Mutations at the interface between a nanobody and a truncated hemoglobin

The target is a group 1 truncated hemoglobin from the ciliate Stentor coeruleus, possibly a single domain of the full protein. Its site is a helical surface where alanine, valine and glycine lie among polar and acidic residues.

Target sequence: MSVFERVGGTPAVTALIDNFYVKIMASPLVTPTFAGRDIAAIKAHSVAYFSSALGSGVAYEGRTILQSHTGLGVTEEQYNAVAAMLVATMNEMNIPADIQDAIVGVATSIKAEIVGH

Starting nanobody (VHH) sequence: QVQLVESGGGSVQAGGSLRLSCAASGSTFSSYTMGWYRQAPGKQRELVAAIYPFGFTRYADFVKGRFTISRDNAKNTVYLQMNSLKPEDTAVYYCKAYRIRVRGGLEIEDYWGQGTQVTVSS

In silico complex, binder last:
């Protein structure tokens, strides 16, 4: 079984991203990066990206991670805070540790395309 | 290619402390989740503690606050501070570097050290 199926498929990934963005939008450190942006669209792209990376079998067809983050000036401090919010969200949702490791792996794999652009 | 070398093992009386170190070489240390595992004779290797690249930590239930994992990315080193040691902590302790790569699917990349013996006498 793929990690996507084991986490609970699209409904579970959607719930994760929804709860994750509640934490993000409460953070003064990262909220200014989202000014003027369509949060619903960003969440939808995040669901599609993580679902594909976790093995949904549906290819992600949106902009590259680099294209999405060019011009935002994301710092390593901001990235690390967001990664910690993702883990905190997964803990609150009681996601098993091995599934959390996979999701953290996806988030870590894209760091170089996010930070410093 | 990552090489991991553990150190700091040895013999100690129950209630004592040891600090394990694991030096990493070969690849960017900061991108790996680092972990300590242990294996006692006749038992399966089990997780002791892990630390994500961004610093978030996890511990096995049996640790009960006695051990602390930490990392120093500048020195490419992960540590396990072991306090209040018990005879049941006697095992070979292994360092692990773990990263998931996304290449059309999830690919696990992991490396193990050779292990360091910890012996806790009563």
């Amino acid at each position: 079984m793929s990690v996507f199926e084991r986490v609970g498929g699209t409904p579970a990934v959607t719930a994760l991203i929804d709860n994750f963005y509640v934490k993000i939008m409460a953070s003064p450190l990262v909220t200014p990066t989202f000014a003027g942006r369509d949060i619903a669209a960003i969440k939808a792209h995040s669901v599609a990206y993580f679902s594909s990376a976790l093995g949904s079998g549906v290819a992600y067809e949106g902009r590259t991670i680099l294209q999405s983050h060019t011009g935002l000036g994301v710092t390593e401090e901001q990235y690390n805070a967001v990664a910690a919010m993702l883990v905190a969200t997964m803990n609150e949702m009681n996601i098993p540790a091995d599934i959390q490791d996979a999701i953290v792996g996806v988030a870590t794999s894209i760091k170089a395309e996010i930070v410093g652009h | 290619q990552v090489q991991l070398v553990e150190s700091g093992g040895g013999s100690v009386q129950a209630g004592g402390s040891l600090r394990l170190s694991c030096a990493a070489s070969g690849s960017t240390f900061s991108s790996y989740t680092m972990g300590w595992y242990r294996q006692a004779p006749g038992k399966q290797r089990e997780l002791v503690a892990a630390i994500y690249p961004f610093g978030f930590t996890r511990y096995a239930d049996f640790v009960k606050g006695r051990f602390t994992i930490s990392r120093d990315n500048a020195k490419n080193t992960v540590y396990l501070q072991m306090n209040s040691l018990k005879p049941e902590d006697t095992a070979v302790y292994y360092c692990k570097a773990y990263r998931i790569r996304v290449r059309g699917g999830l690919e696990i990349e992991d490396y193990w050290g050779q292990g360091t013996q910890v012996t806790v006498s009563s």

Numbering runs sequentially along each chain and follows no antibody scheme. At the outset, the binder's CDR2 sets Y52, F54 and F56 around target V87, while CDR3 extends from target D101 toward V3 and A53. All structures and binding effects described here are computed, and none has been measured in a laboratory. Each candidate is made from the incumbent, the best design so far, and compared with it.

The first candidate carries Y98R in CDR3, which is expected to strengthen the complex. The tyrosine rests against target D101, whereas the arginine only grazes it, and new packing appears between binder Y52 and target D101 and between binder R58 and target Q100. A positive charge may suit this acidic neighbourhood, although no salt bridge from R98 is seen. The mutation is carried forward.

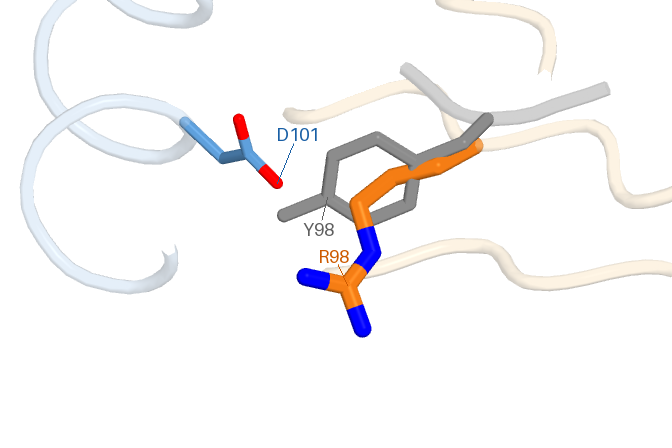
Y98R beside target D101, with the old side chain in gray, the new one in orange and the target in blue. Here and below, any dashes link polar atoms that lie close in one sampled model; the text follows the consensus of the predictions, so the two can differ.

The pair F54L/V102L, spanning CDR2 and CDR3, appears highly detrimental to predicted binding. In the incumbent, F54 covers target N80, A83, V87 and V104, and binder V102 meets target A53 and V106. The candidate cannot be placed reliably on the target. Both mutations preserve hydrophobicity, which suggests a problem of shape, but this comparison does not separate them.

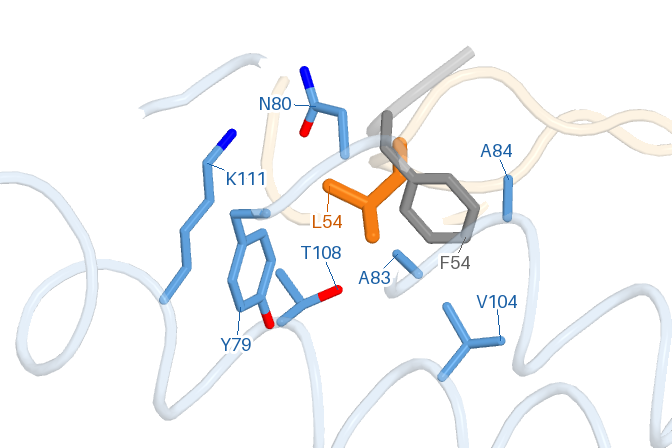
F54L among target residues including N80, A83, A84 and V104.

With F54Y/F56N/R58Y/R98I, predicted affinity falls far below the incumbent's. The original phenylalanines share target V87, R58 hydrogen-bonds to target Q100, and R98 lies at the edge of target D101. No dependable binding geometry emerges after the changes. Added polarity on a nonpolar patch and the removal of positive charge are both plausible causes.

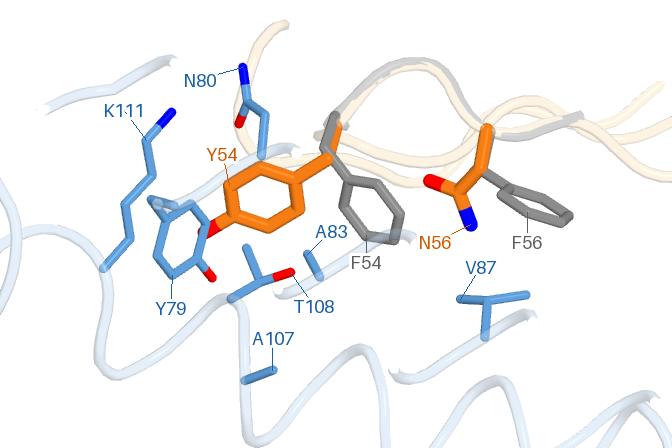
F54Y and F56N laid onto the incumbent's pose, near target N80, A83 and V87.

Y52D/L106S is a large predicted loss for binding. In CDR2, Y52 lies against target V87 and V104 and hydrogen-bonds to D101, while L106 in CDR3 nestles against target V3, A53 and L54. The new arrangement is uncertain, but aspartate could repel target D101, and serine offers little nonpolar surface in place of leucine.

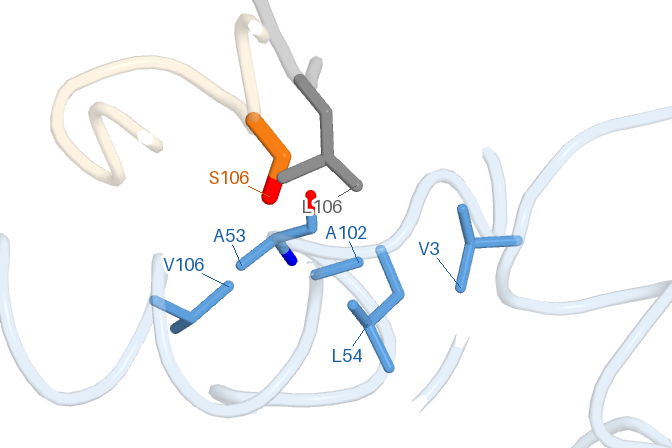
L106S overlaid on the incumbent's pose, near target V3, A53 and L54.

F54L on its own is expected to weaken the complex greatly. The ring's contacts with target N80, A83, V87 and V104 give way to an unresolved interface, so this mutation can do severe harm without V102L. In this background, leucine probably cannot match the reach of the broad, flat ring.

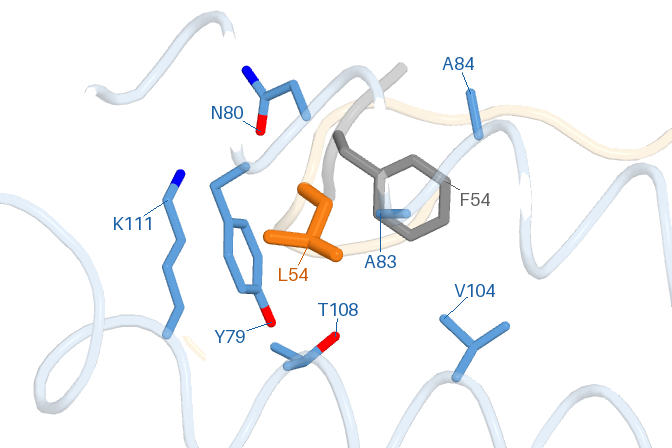
The single mutation F54L, with target Y79, N80, A83 and V104 nearby.

Y52M appears strongly detrimental to modelled binding. Methionine remains hydrophobic, but it has neither the ring that lies on target V87 and V104 nor the hydroxyl suited to target D101. The candidate finds no convincing position on the target, which suggests that the tyrosine's combination of packing and hydrogen bonding matters.

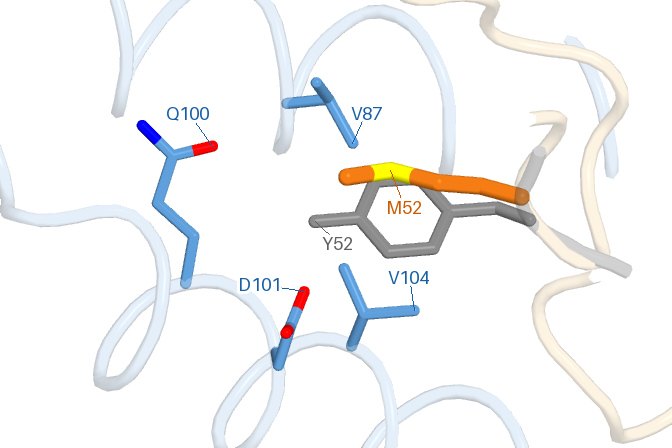
Y52M beside target V87, Q100, D101 and V104.

For F54G/F56I, computed affinity is sharply diminished relative to the incumbent. The phenylalanines together cover target N80, A83, A84, V87 and V104, and no trustworthy contacts can be assigned to their replacements. Glycine removes a side chain and may loosen CDR2, though its effect cannot be distinguished from that of the isoleucine.

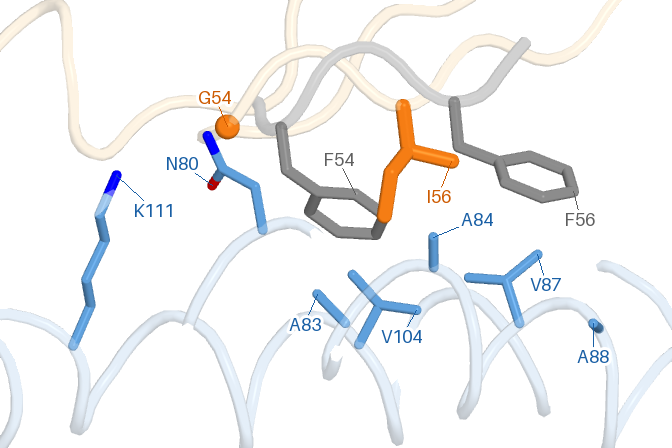
F54G and F56I facing target residues including N80, A83, A84 and V87.

Y52L/F54H/G105N/L106D is a heavy loss for predicted binding. It removes the hydroxyl that binder Y52 offers target D101 and makes position 54 more polar. In CDR3, it enlarges a glycine that brushes target A53 and introduces a charge where leucine meets target V3, A53 and L54. Any of these might contribute, and the modelled complex is too uncertain to say which.

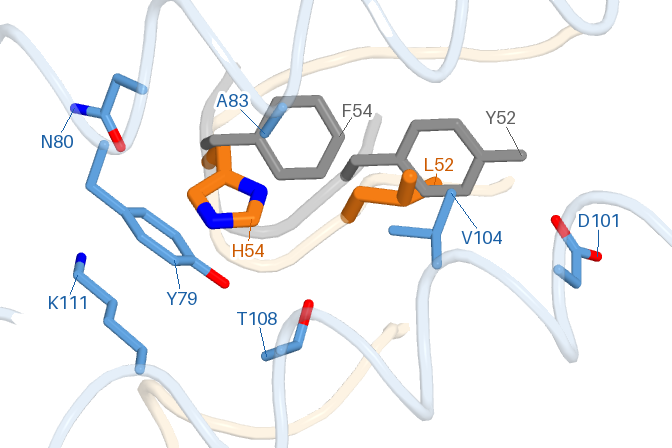
F54H and Y52L with target N80, A83, D101 and V104 nearby.

F54Y/V102D/G105N/L106I is expected to weaken the complex severely, and it too lacks a well-defined placement. Aspartate replaces the valine that touches target A53 and V106, where burying a charge would probably be costly. The added hydroxyl at binder position 54 might also fit poorly near target A83 and V104, but no single cause is isolated. The Y98R design remains the incumbent.

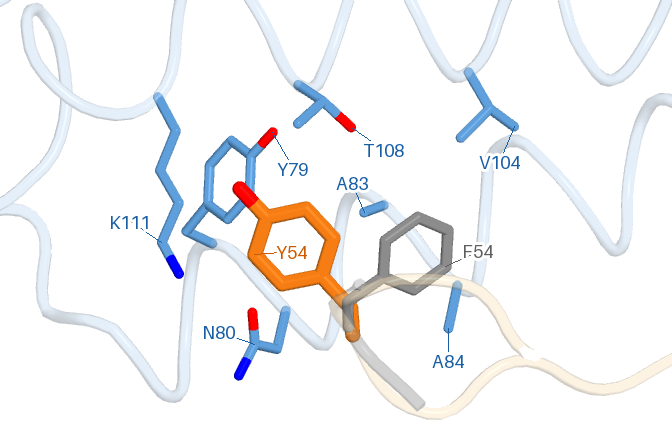
F54Y superimposed on the incumbent's pose, near target Y79, N80, A83 and V104.

S31Y/I100F, in CDR1 and CDR3, appears beneficial to predicted binding. Binder S31 only skims target T108, and tyrosine extends this light contact to A112. Binder F100 keeps the isoleucine's packing on target A102 and G105 and adds D101, perhaps because a ring lies well over the backbone that glycine leaves exposed. Elsewhere, binder L106 gains target A102, while binder R58 and V102 lose their packing on target Q100 and V106, respectively. Both mutations are carried forward, with their separate contributions unknown.

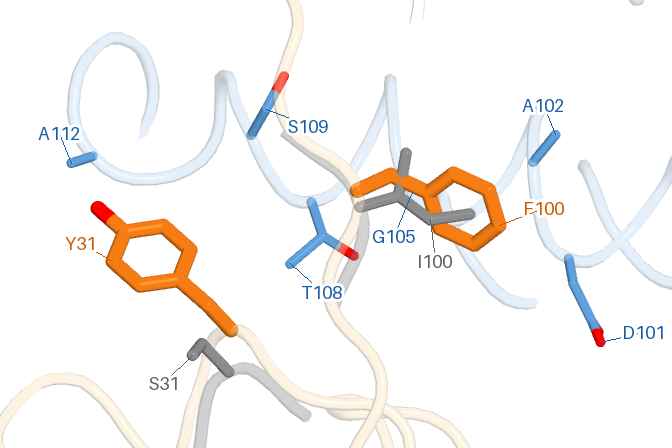
I100F and S31Y alongside target D101, A102, G105, T108 and A112.

With F54I, predicted affinity drops far below that of the new incumbent. Phenylalanine reaches target N80, A83, A84, V87 and V104, whereas isoleucine retains only A83. Binder V102 regains target V106, but this apparently does not make up for the surface that the shorter side chain leaves uncovered in this setting.

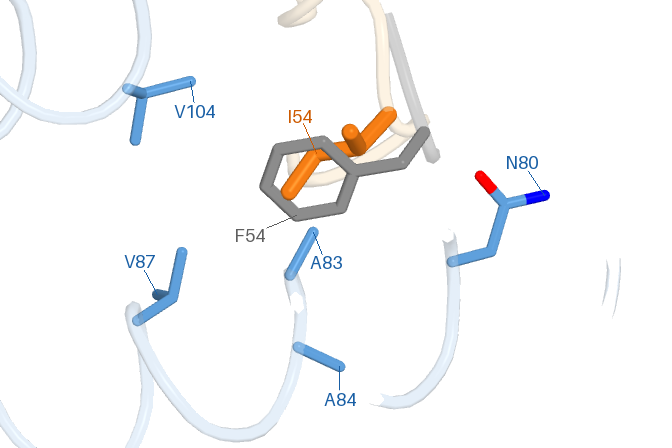
F54I opposite target N80, A83, A84, V87 and V104.

F56L is a predicted loss for binding. Leucine keeps the ring's contact with target V87 and adds A84, while binder F54 loses its own contact with that alanine. The neighbouring side chains may be redistributing the same surface, but the contacts do not clearly explain the decline.

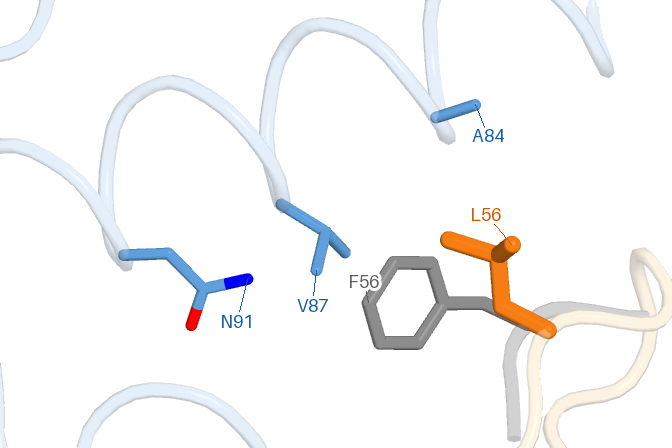
F56L next to target A84, V87 and N91.

R58H, in CDR2, is expected to weaken the complex greatly. In the current incumbent, R58 forms a salt bridge with target D101, and with histidine the binder has no reliable docking position. Being shorter and mostly uncharged at neutral pH, histidine probably cannot sustain that pairing.

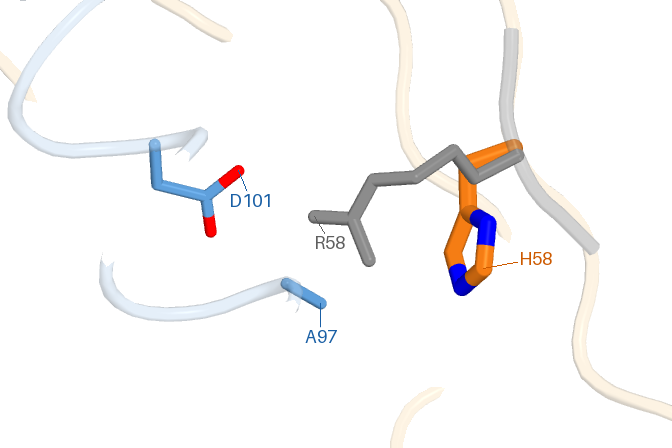
R58H near target A97 and D101.

F56L/V102L appears highly detrimental to computed binding. Binder L56 again touches target A84 and V87. Binder L102 extends from the valine's partner, target A53, to V106 and S109, while binder Y52 loses its packing against target D101. The decline exceeds that of F56L alone, suggesting that extra bulk at position 102 disturbs the wider fit even as it adds local contact.

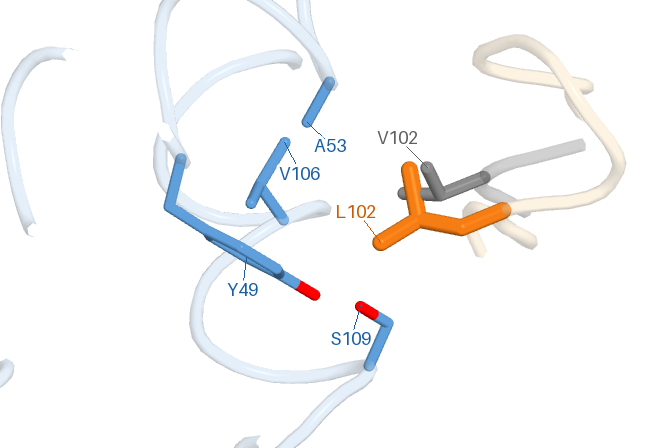
V102L among target Y49, A53, V106 and S109.

For T57P, in CDR2, predicted affinity improves over the incumbent. Neither threonine nor proline makes lasting contact with the target, although binder V102 recovers target V106. Proline restricts the backbone and may steady the loop between F56 and R58, an inference that the contacts cannot confirm. The mutation is carried forward.

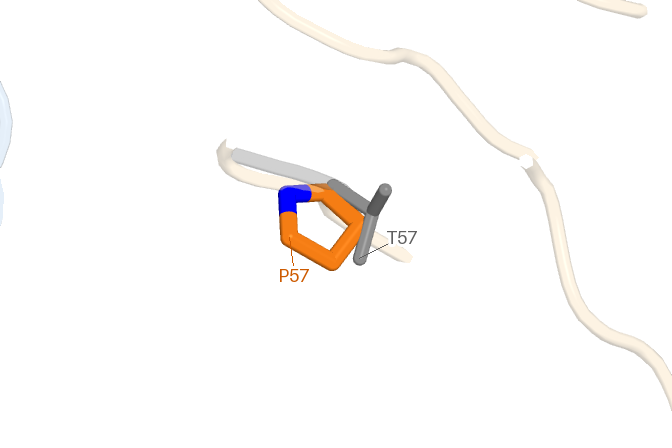
T57P, with no target residue close enough to be drawn.

T28S/F54I/F56L/F100Y is a predicted gain for binding and becomes the incumbent. Position 28 in CDR1 has no persistent target contact before or after. Binder I54 keeps target N80, A83 and A84 but gives up V87 and V104. Binder L56 retains target A84 and V87, and Y100 retains target D101, A102 and G105. These contacts do not account for the gain, especially as F54I and F56L are each unfavorable alone in the earlier background. The aliphatic residues may fit better as a pair, or may depend on P57 or the accompanying mutations.

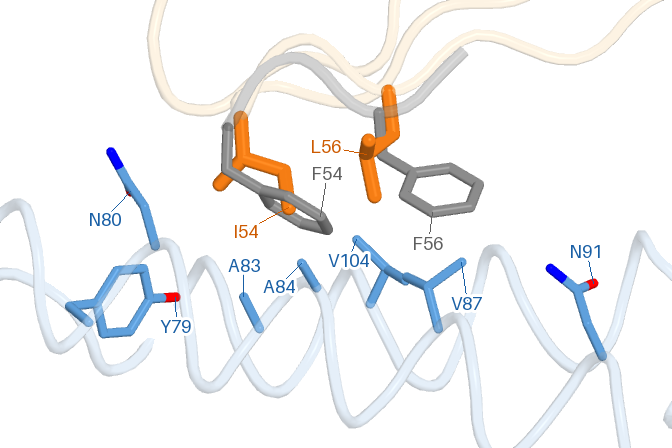
F54I and F56L together, facing target N80, A83, A84 and V87.

This candidate is the best overall and is predicted to bind far better than the starting nanobody, with a confidently modelled interface. It differs from the start by T28S/S31Y/F54I/F56L/T57P/Y98R/I100Y.

Final sequence: QVQLVESGGGSVQAGGSLRLSCAASGSSFSYYTMGWYRQAPGKQRELVAAIYPIGLPRYADFVKGRFTISRDNAKNTVYLQMNSLKPEDTAVYYCKARRYRVRGGLEIEDYWGQGTQVTVSS

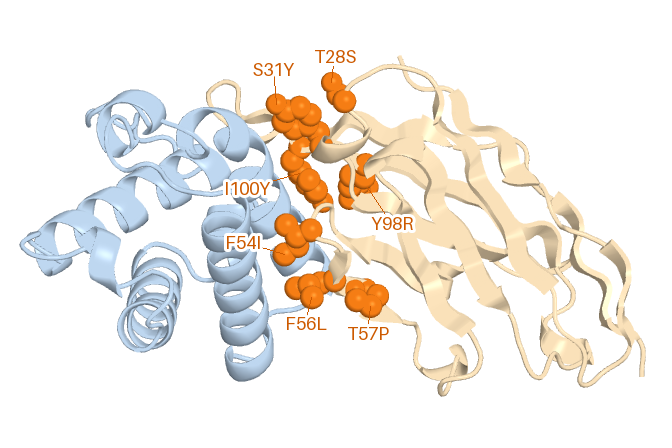
The whole final complex, with the target in pale blue, the binder in pale orange and side chains that differ from the start as orange spheres.

The predictions favor a binder that surrounds target D101 with suitable partners and covers the adjacent helices with nonpolar side chains. Binder position 52 is best served by tyrosine, which hydrogen-bonds to target D101 and lies on V87 and V104, and position 58 by arginine, which supplies the salt bridge. Positions 54 and 56 call for hydrophobic residues over target N80, A83, A84 and V87, either both phenylalanine or, in the final background, isoleucine with leucine. Nearby, binder P53 rests on target T108, and proline is preferred to threonine at position 57.

In CDR3, the favored designs have arginine at 98, an aromatic ring at 100 over target G105, a compact valine at 102 against target A53 and V106, and leucine at 106, which finishes against target A102. The predictions disfavor replacing Y52 or R58, enlarging binder V102, and combinations that put acidic or small polar residues on the nonpolar patches. They also disfavor shrinking position 54 or 56 alone, so these neighbours are best judged together and in the context of their loop.